# Mutating a nanobody against a DUF2513 protein

Our target was a DUF2513 domain-containing protein from Pseudomonas.

Here is the target sequence: MKRNIEFAVRLLGFIERNDHEGIGLYREELRQLFENDPISEEVPEDQTWVVVDYHLRLLETAGFVAREADIDGKIGEDNFELTWAGHEYFENNAPSGPVGDLKVRFL

And here is the starting nanobody, numbered sequentially along its chain: QVQLVESGGGLVQPRGSLRLSCAASGFTSSILRMSWYRQAPGKEREMVSTIALAIDKTNYSDSVKGRFTISRDNAKNTVYLHMNSLKPEDTAVYYCNAIANNVYPWGQGTQVTVSS

Predicted complex (target, then binder):
């Protein structure tokens, strides 16, 4: 399976946008977000969770997310938080970067 | 859009029970989590309980563990807060909140008063 940078960046964005309390998101929540996002149209429907799981592992090994295993080992209940490096990578690679703030900065 | 409406608040005696309801409407398929918060006069709003809908995982603040239970119905558009063994310290406005794909809707709140 090939690494897809767009999928990786989209998963980081899901955590950043939806981690209201700063405690991360569950794998099953990230699978649901990806499955319901238009980006999932680039993936066969029966491969969506495999693609998400693969990219979450890559993001963990890159140090962009911190994974916490579920104490009972339940699949989909492990948790992912953005690391400092994950925030930086997302901010540098997200389509809606600081260009949108130029109007505000000139006030 | 997601709208939340709380109900079930009222006046209750100490050690009494109440059930709060939070009904969600609109694009409810976008909801990841639903939570109860409360705010007593002169205090910060605090988390009471939360449920992650995809996995039915619940969490509680230490102040309510063993007394309060969060649940949902089969339609998954309504959550409940079952409050037992109520104390005067539980007096607050209770708010429902959701995390719905980068949107954090709040209800208008429902008053719970535990009077001695």

Every structure and binding outcome that follows was predicted by computer, and none was measured.

## 1. R33L

With R33L, the binder was predicted to bind the target far less tightly than the running best, at this point the starting design. The binder's R33, in CDR1, had hydrogen-bonded to the backbone of target G24, rested against Y26 and formed a salt bridge with E29. Leucine offered neither charge nor a side-chain hydrogen-bond donor. The variant could not be placed reliably on the target, and we kept arginine.

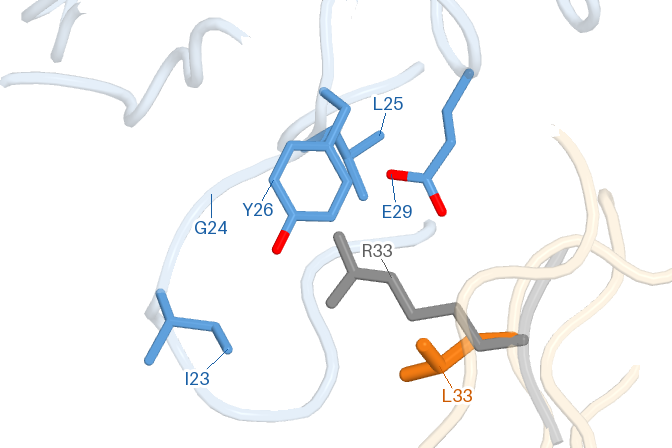
R33L laid onto the earlier pose near target G24, Y26 and E29, with the old side chain gray, the new one orange and target residues blue. Each close-up shows one of several predicted models, with close polar atoms joined by dashes; the description keeps to bonds found in a majority of the models.

## 2. R33I

So, the R33I variant versus the running best: the variant was predicted to bind much more weakly. Again, no trustworthy binding arrangement emerged. Isoleucine branched closer to the backbone than leucine, but it was equally unable to replace arginine's polar bonds to target G24 and E29. We set it aside.

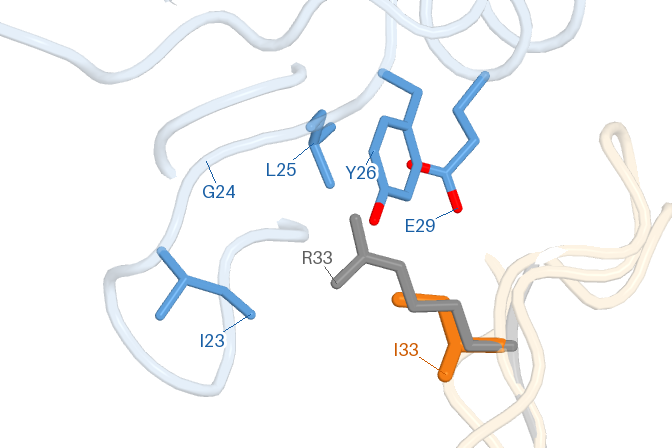
R33I laid onto the earlier pose, with target I23, G24, L25, Y26 and E29.

## 3. S29P/N59W

Here's the takeaway for S29P/N59W: predicted binding held roughly steady. In the binder's CDR1, S29 had only grazed target Q32 and N36, whereas P29 made backbone hydrogen bonds with both. In CDR2, N59 had hardly reached target Y26, whereas W59 lay against it and I23. Meanwhile, the binder's A52 lost touch with Y26. The gains and the loss may have canceled, and neither mutation was carried forward.

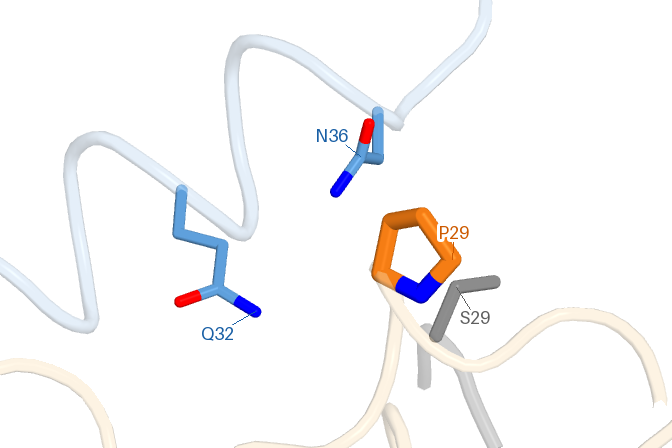
S29P beside target Q32 and N36.

## 4. K57V

With K57V, the binder appeared, in the prediction, to bind less tightly. K57, in CDR2, had both leaned on target Y26 and formed a salt bridge with D70. Valine preserved only the Y26 contact. Other contacts were reshuffled, with the binder's A54 leaving target E28 and its N101 losing a backbone hydrogen bond to N18, while N102 gained a bond there. A positive charge probably mattered beside this acidic loop, and lysine stayed.

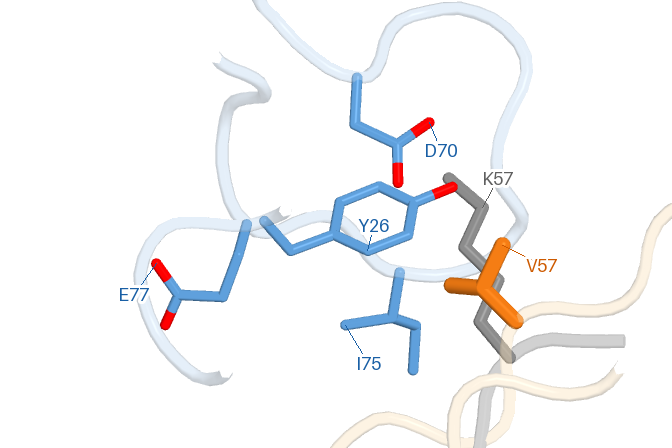
K57V among target Y26, D70, I75 and E77.

## 5. R33Y

So, R33Y versus the running best: the variant was expected to bind far more weakly. Tyrosine brought a ring that might have met target Y26 and a hydroxyl that could donate a hydrogen bond, yet the modelling found no dependable way to seat this binder. Size and polarity apparently could not stand in for arginine's flexible reach and its charge pairing with target E29.

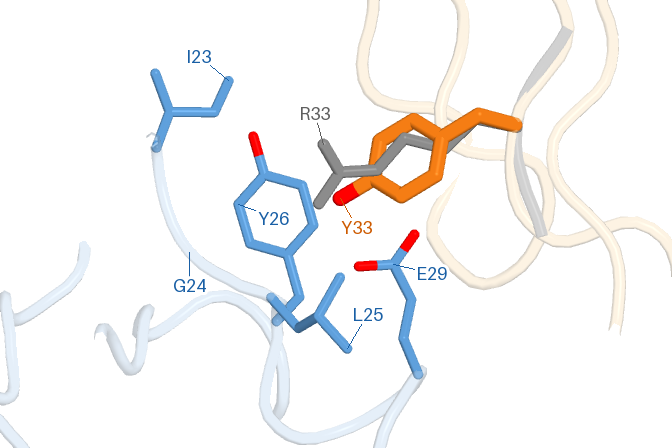
R33Y laid onto the earlier pose near target G24, Y26 and E29.

## 6. R33E

Here's the takeaway for R33E: predicted binding deteriorated sharply. This mutation reversed the charge that had faced target E29, plausibly turning attraction into repulsion, and it removed the donor for the G24 backbone. With the complex too uncertain to interpret, that remained an inference. The running best was unchanged.

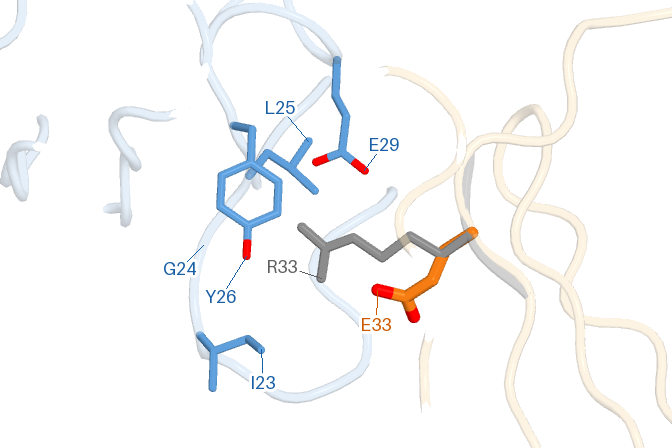
R33E laid onto the earlier pose, alongside target G24, Y26 and E29.

## 7. I31S/L32D

With I31S/L32D, the binder was computed to bind much less tightly. Both positions were in CDR1, where I31 had merely brushed target Q32 and L32 had nestled against target N18 and L33. The variant had no reliable placement. Putting a carboxylate against the target's leucine seemed the likelier problem, but the mutations were never separated, and we dropped both.

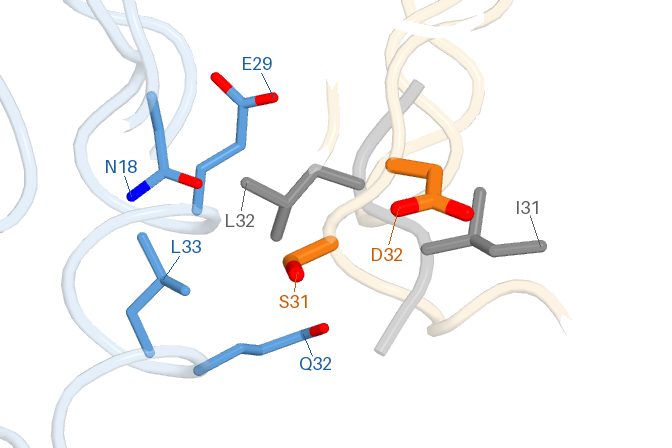
L32D and I31S near target N18, E29, Q32 and L33.

## 8. A52V

So, A52V versus the running best: the variant was predicted to bind tighter. Alanine at this CDR2 position had touched target Y26. Valine maintained that contact and also reached E29, so it met the same side chains as the binder's R33. Its extra methyl groups probably filled a little spare room without disturbing the salt bridge. This variant became the running best.

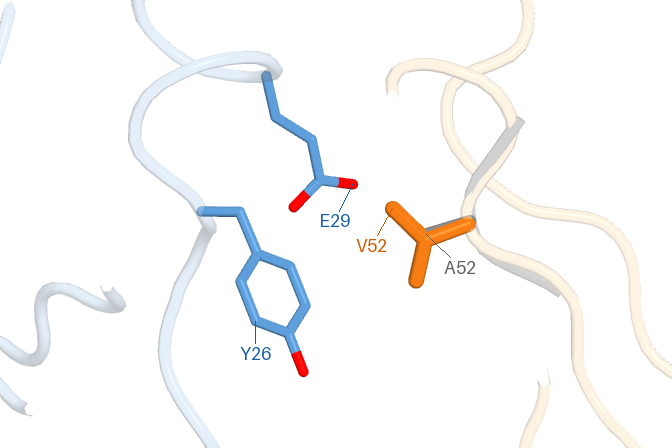
A52V next to target Y26 and E29.

## 9. I99W

Here's the takeaway for I99W, added to A52V: predicted binding improved. In the running best, I99 in CDR3 had contacted only target H20. Tryptophan spread across N18, D19, H20, E21, I23 and L25, suggesting that its broad, flat ring suited this stretch, which was mostly loop.

The binder also settled into a different position. Its R33 picked up contact with target Y26, its K57 made a salt bridge with E77, and its V103 gained a backbone hydrogen bond to H20. Some of the benefit may have come from that repositioning. We carried W99 forward.

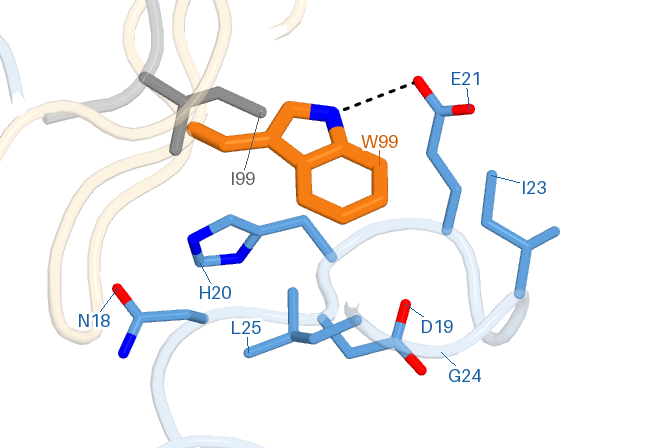
I99W with target N18, D19, H20, E21, I23, G24 and L25.

## 10. S30I/N101D

With S30I/N101D, the binder was predicted to bind more tightly than the A52V/I99W design. S30, in CDR1, had touched target L107, while I30 sat against Q32, L33 and N36 on a target helix. In CDR3, D101 retained asparagine's backbone hydrogen bond to target N18 and turned a simple contact with R17 into a salt bridge.

The binder moved again, and its L32 reached target E29. Both the nonpolar contact and the charge pair made chemical sense, but neither mutation was tested alone, so the credit belonged to the pair. Both joined the running best.

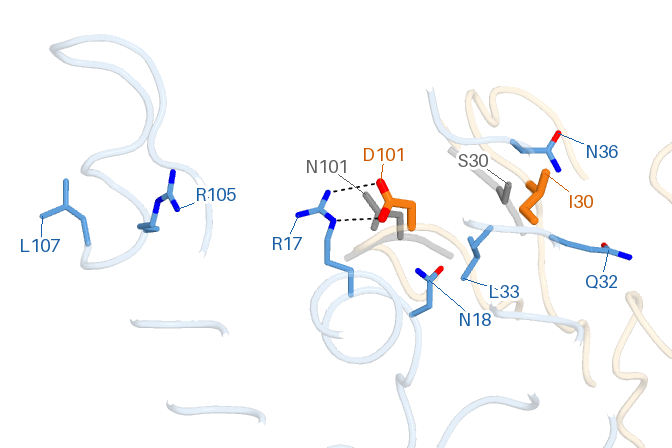
S30I and N101D with target R17, N18, Q32, L33, N36, R105 and L107.

## 11. K57D/N102S

So, K57D/N102S versus the running best: the variant was modelled as binding far more weakly. The binder's D57 lost lysine's salt bridge to target E77 and scarcely reached Y26. In CDR3, N102 had lain against target R17 with a hydrogen bond between their backbones; S102 instead hydrogen-bonded to R17 and, through backbone, to N18. The binder's L32 also left target L25, and its A100 lost a backbone bond to H20.

A negative charge near the acidic loop was a reasonable suspect, consistent with K57V, although N102S could have contributed. We kept neither.

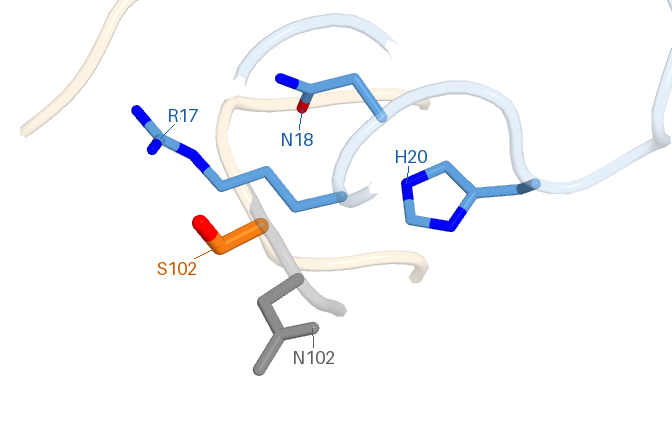
N102S beside target R17, N18 and H20.

## 12. R33Q/N102E

Here's the takeaway for R33Q/N102E: expected binding fell steeply. Glutamine gave up the binder's hold on target G24 and Y26 and only skimmed E29. E102 might have paired with target R17, but it made just glancing contact there and lost the backbone bond. As the binder shifted, its framework residue Y37 lost a hydrogen bond to target E21, and its K57 left Y26. The result fitted the earlier replacements of R33, though it did not isolate either mutation. Both were discarded.

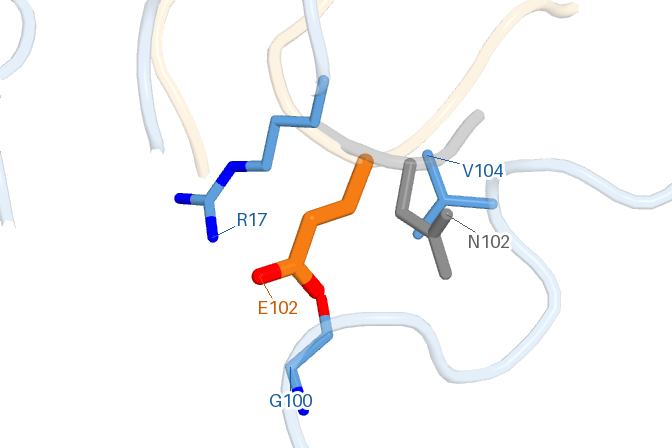
N102E with target R17, G100 and V104, the old binder laid onto the new pose.

## 13. V103L

With V103L, the binder was predicted to bind about as tightly as before. This CDR3 residue met target H20 through a backbone hydrogen bond, which leucine preserved, so the side chain probably mattered little. Elsewhere, the binder's D101 and N102 gained bonds to target N18, while its L32 and W99 lost contact with L25. Valine stayed.

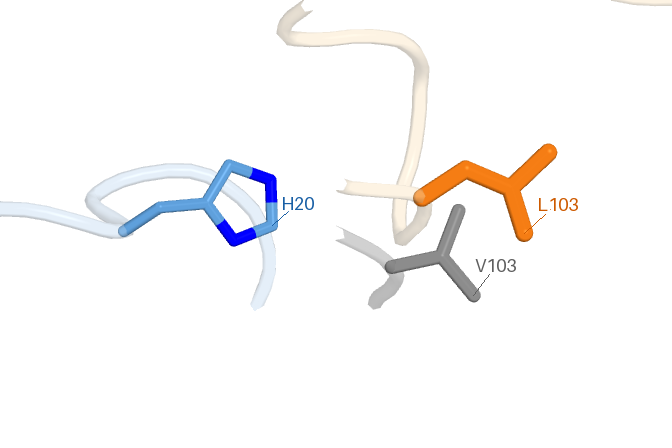
V103L beside target H20.

## 14. I30M

So, I30M versus the running best: they were predicted to bind about the same. Methionine covered target Q32, L33 and N36 just as isoleucine had, although the binder's L32 lost contact with E29. This helical patch seemed to accept either a branched or a flexible nonpolar side chain. We retained I30.

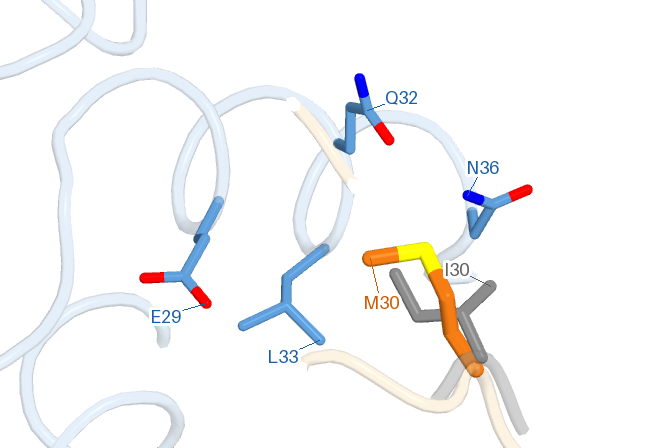
I30M with target E29, Q32, L33 and N36.

## 15. I30M/V52K

Here's the takeaway for I30M/V52K: computed binding deteriorated. The binder's M30 again preserved its helix contacts. K52 touched target Y26 but lost valine's contact with E29, forming no salt bridge in return, and the binder's R33 and K57 both came away from Y26. Because I30M alone had made little difference, V52K was the likely cause. A long, charged side chain may have crowded its positive neighbors, and we left this pair behind.

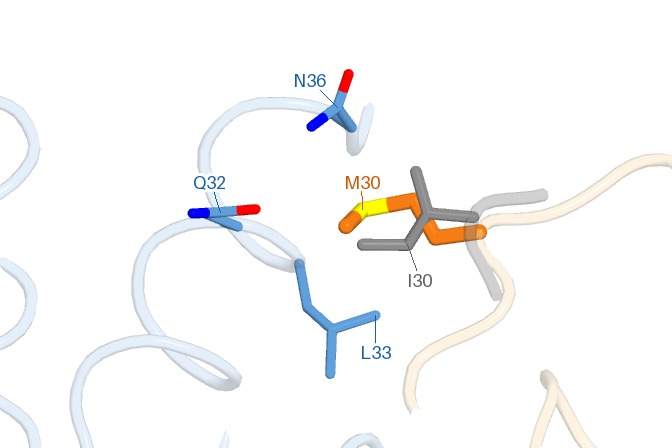
I30M against target Q32, L33 and N36.

## 16. V52R/W99F

With V52R/W99F, the binder was expected to bind far less tightly. Its R52 kept contact with target Y26 and formed salt bridges with E21 and E29. But F99 covered only target N18 and H20, giving up D19, E21, I23 and L25. The binder repositioned, and its R33 gained a salt bridge to E21 while losing G24 and Y26.

Notice that added salt bridges did not guarantee a better prediction. The smaller ring, the displaced R33 or both could have been responsible, and the running best stood.

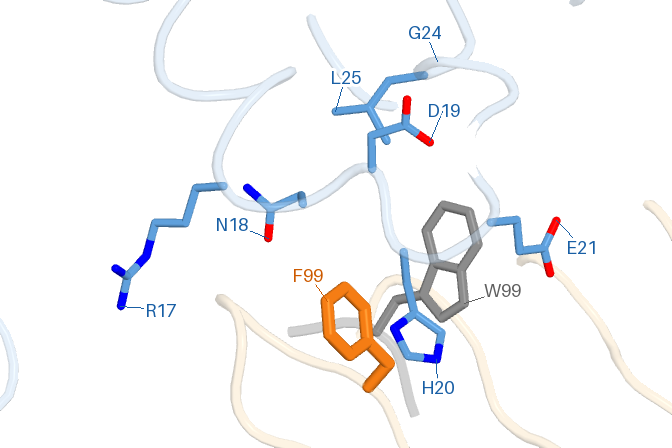
W99F with target R17, N18, D19, H20, E21, G24 and L25.

## 17. R33L/V52I

So, R33L/V52I versus the running best: the variant was predicted to bind much more weakly. In a rearranged complex, the binder's I52 retained target Y26 and E29 and added H20. Leucine at binder position 33 touched only H20, abandoning all of arginine's partners, and the binder's Y37 lost its bond to target E21. Given round 1, R33L probably dominated, leaving the merit of V52I unresolved. Neither was kept.

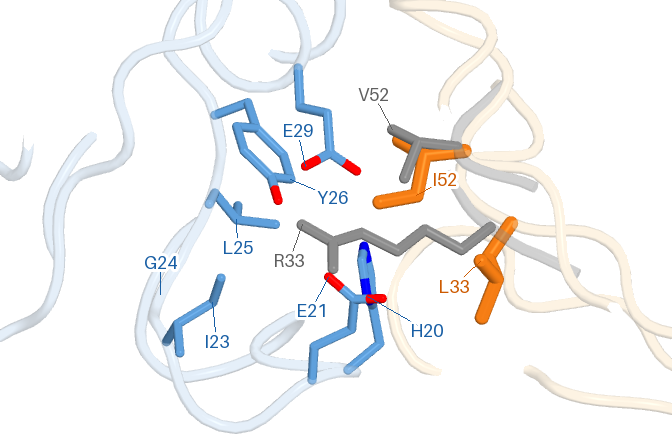
V52I and R33L with target H20, E21, I23, G24, L25, Y26 and E29.

## What the predictions favored

The overall best came from round 10 and carried S30I/A52V/I99W/N101D. It had a confidently modelled interface and was predicted to bind far better than the starting design.

Here is its sequence: QVQLVESGGGLVQPRGSLRLSCAASGFTSIILRMSWYRQAPGKEREMVSTIVLAIDKTNYSDSVKGRFTISRDNAKNTVYLHMNSLKPEDTAVYYCNAWADNVYPWGQGTQVTVSS

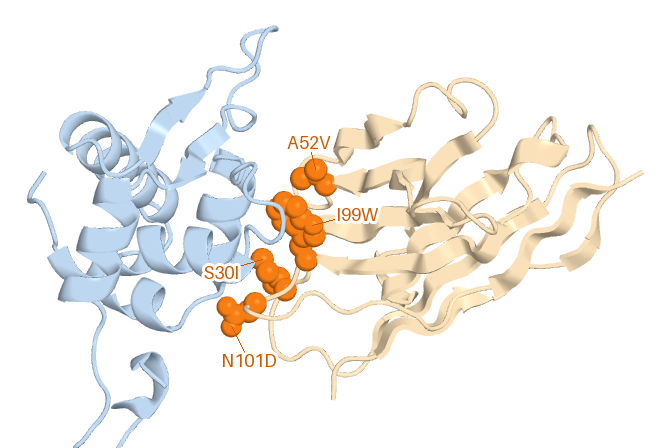
The final complex, with the target pale blue, the binder pale orange and side chains that differ from the start as orange spheres.

So what did this target want? Above all, the predictions favored arginine at binder position 33, engaging target G24, Y26 and E29. Beside it, they favored a compact nonpolar valine at 52 and a positive lysine at 57, near the target's acidic D70 and E77. Tryptophan at binder position 99 covered the stretch from target N18 to L25, supported by CDR3 backbone bonds and by hydrogen bonds from the binder's Y37 and Y104 to target E21.

The predictions also favored isoleucine or methionine at binder position 30 against the target's Q32, L33 and N36, together with aspartate at 101 facing target R17. Leucine at binder position 32 was worth preserving, while 103 accepted valine or leucine.

They argued against replacing the binder's R33, removing the charge at 57 or putting a long, positive side chain at 52. More tentatively, since these came only in pairs, they discouraged an acid at 32, a smaller ring at 99 and replacing N102.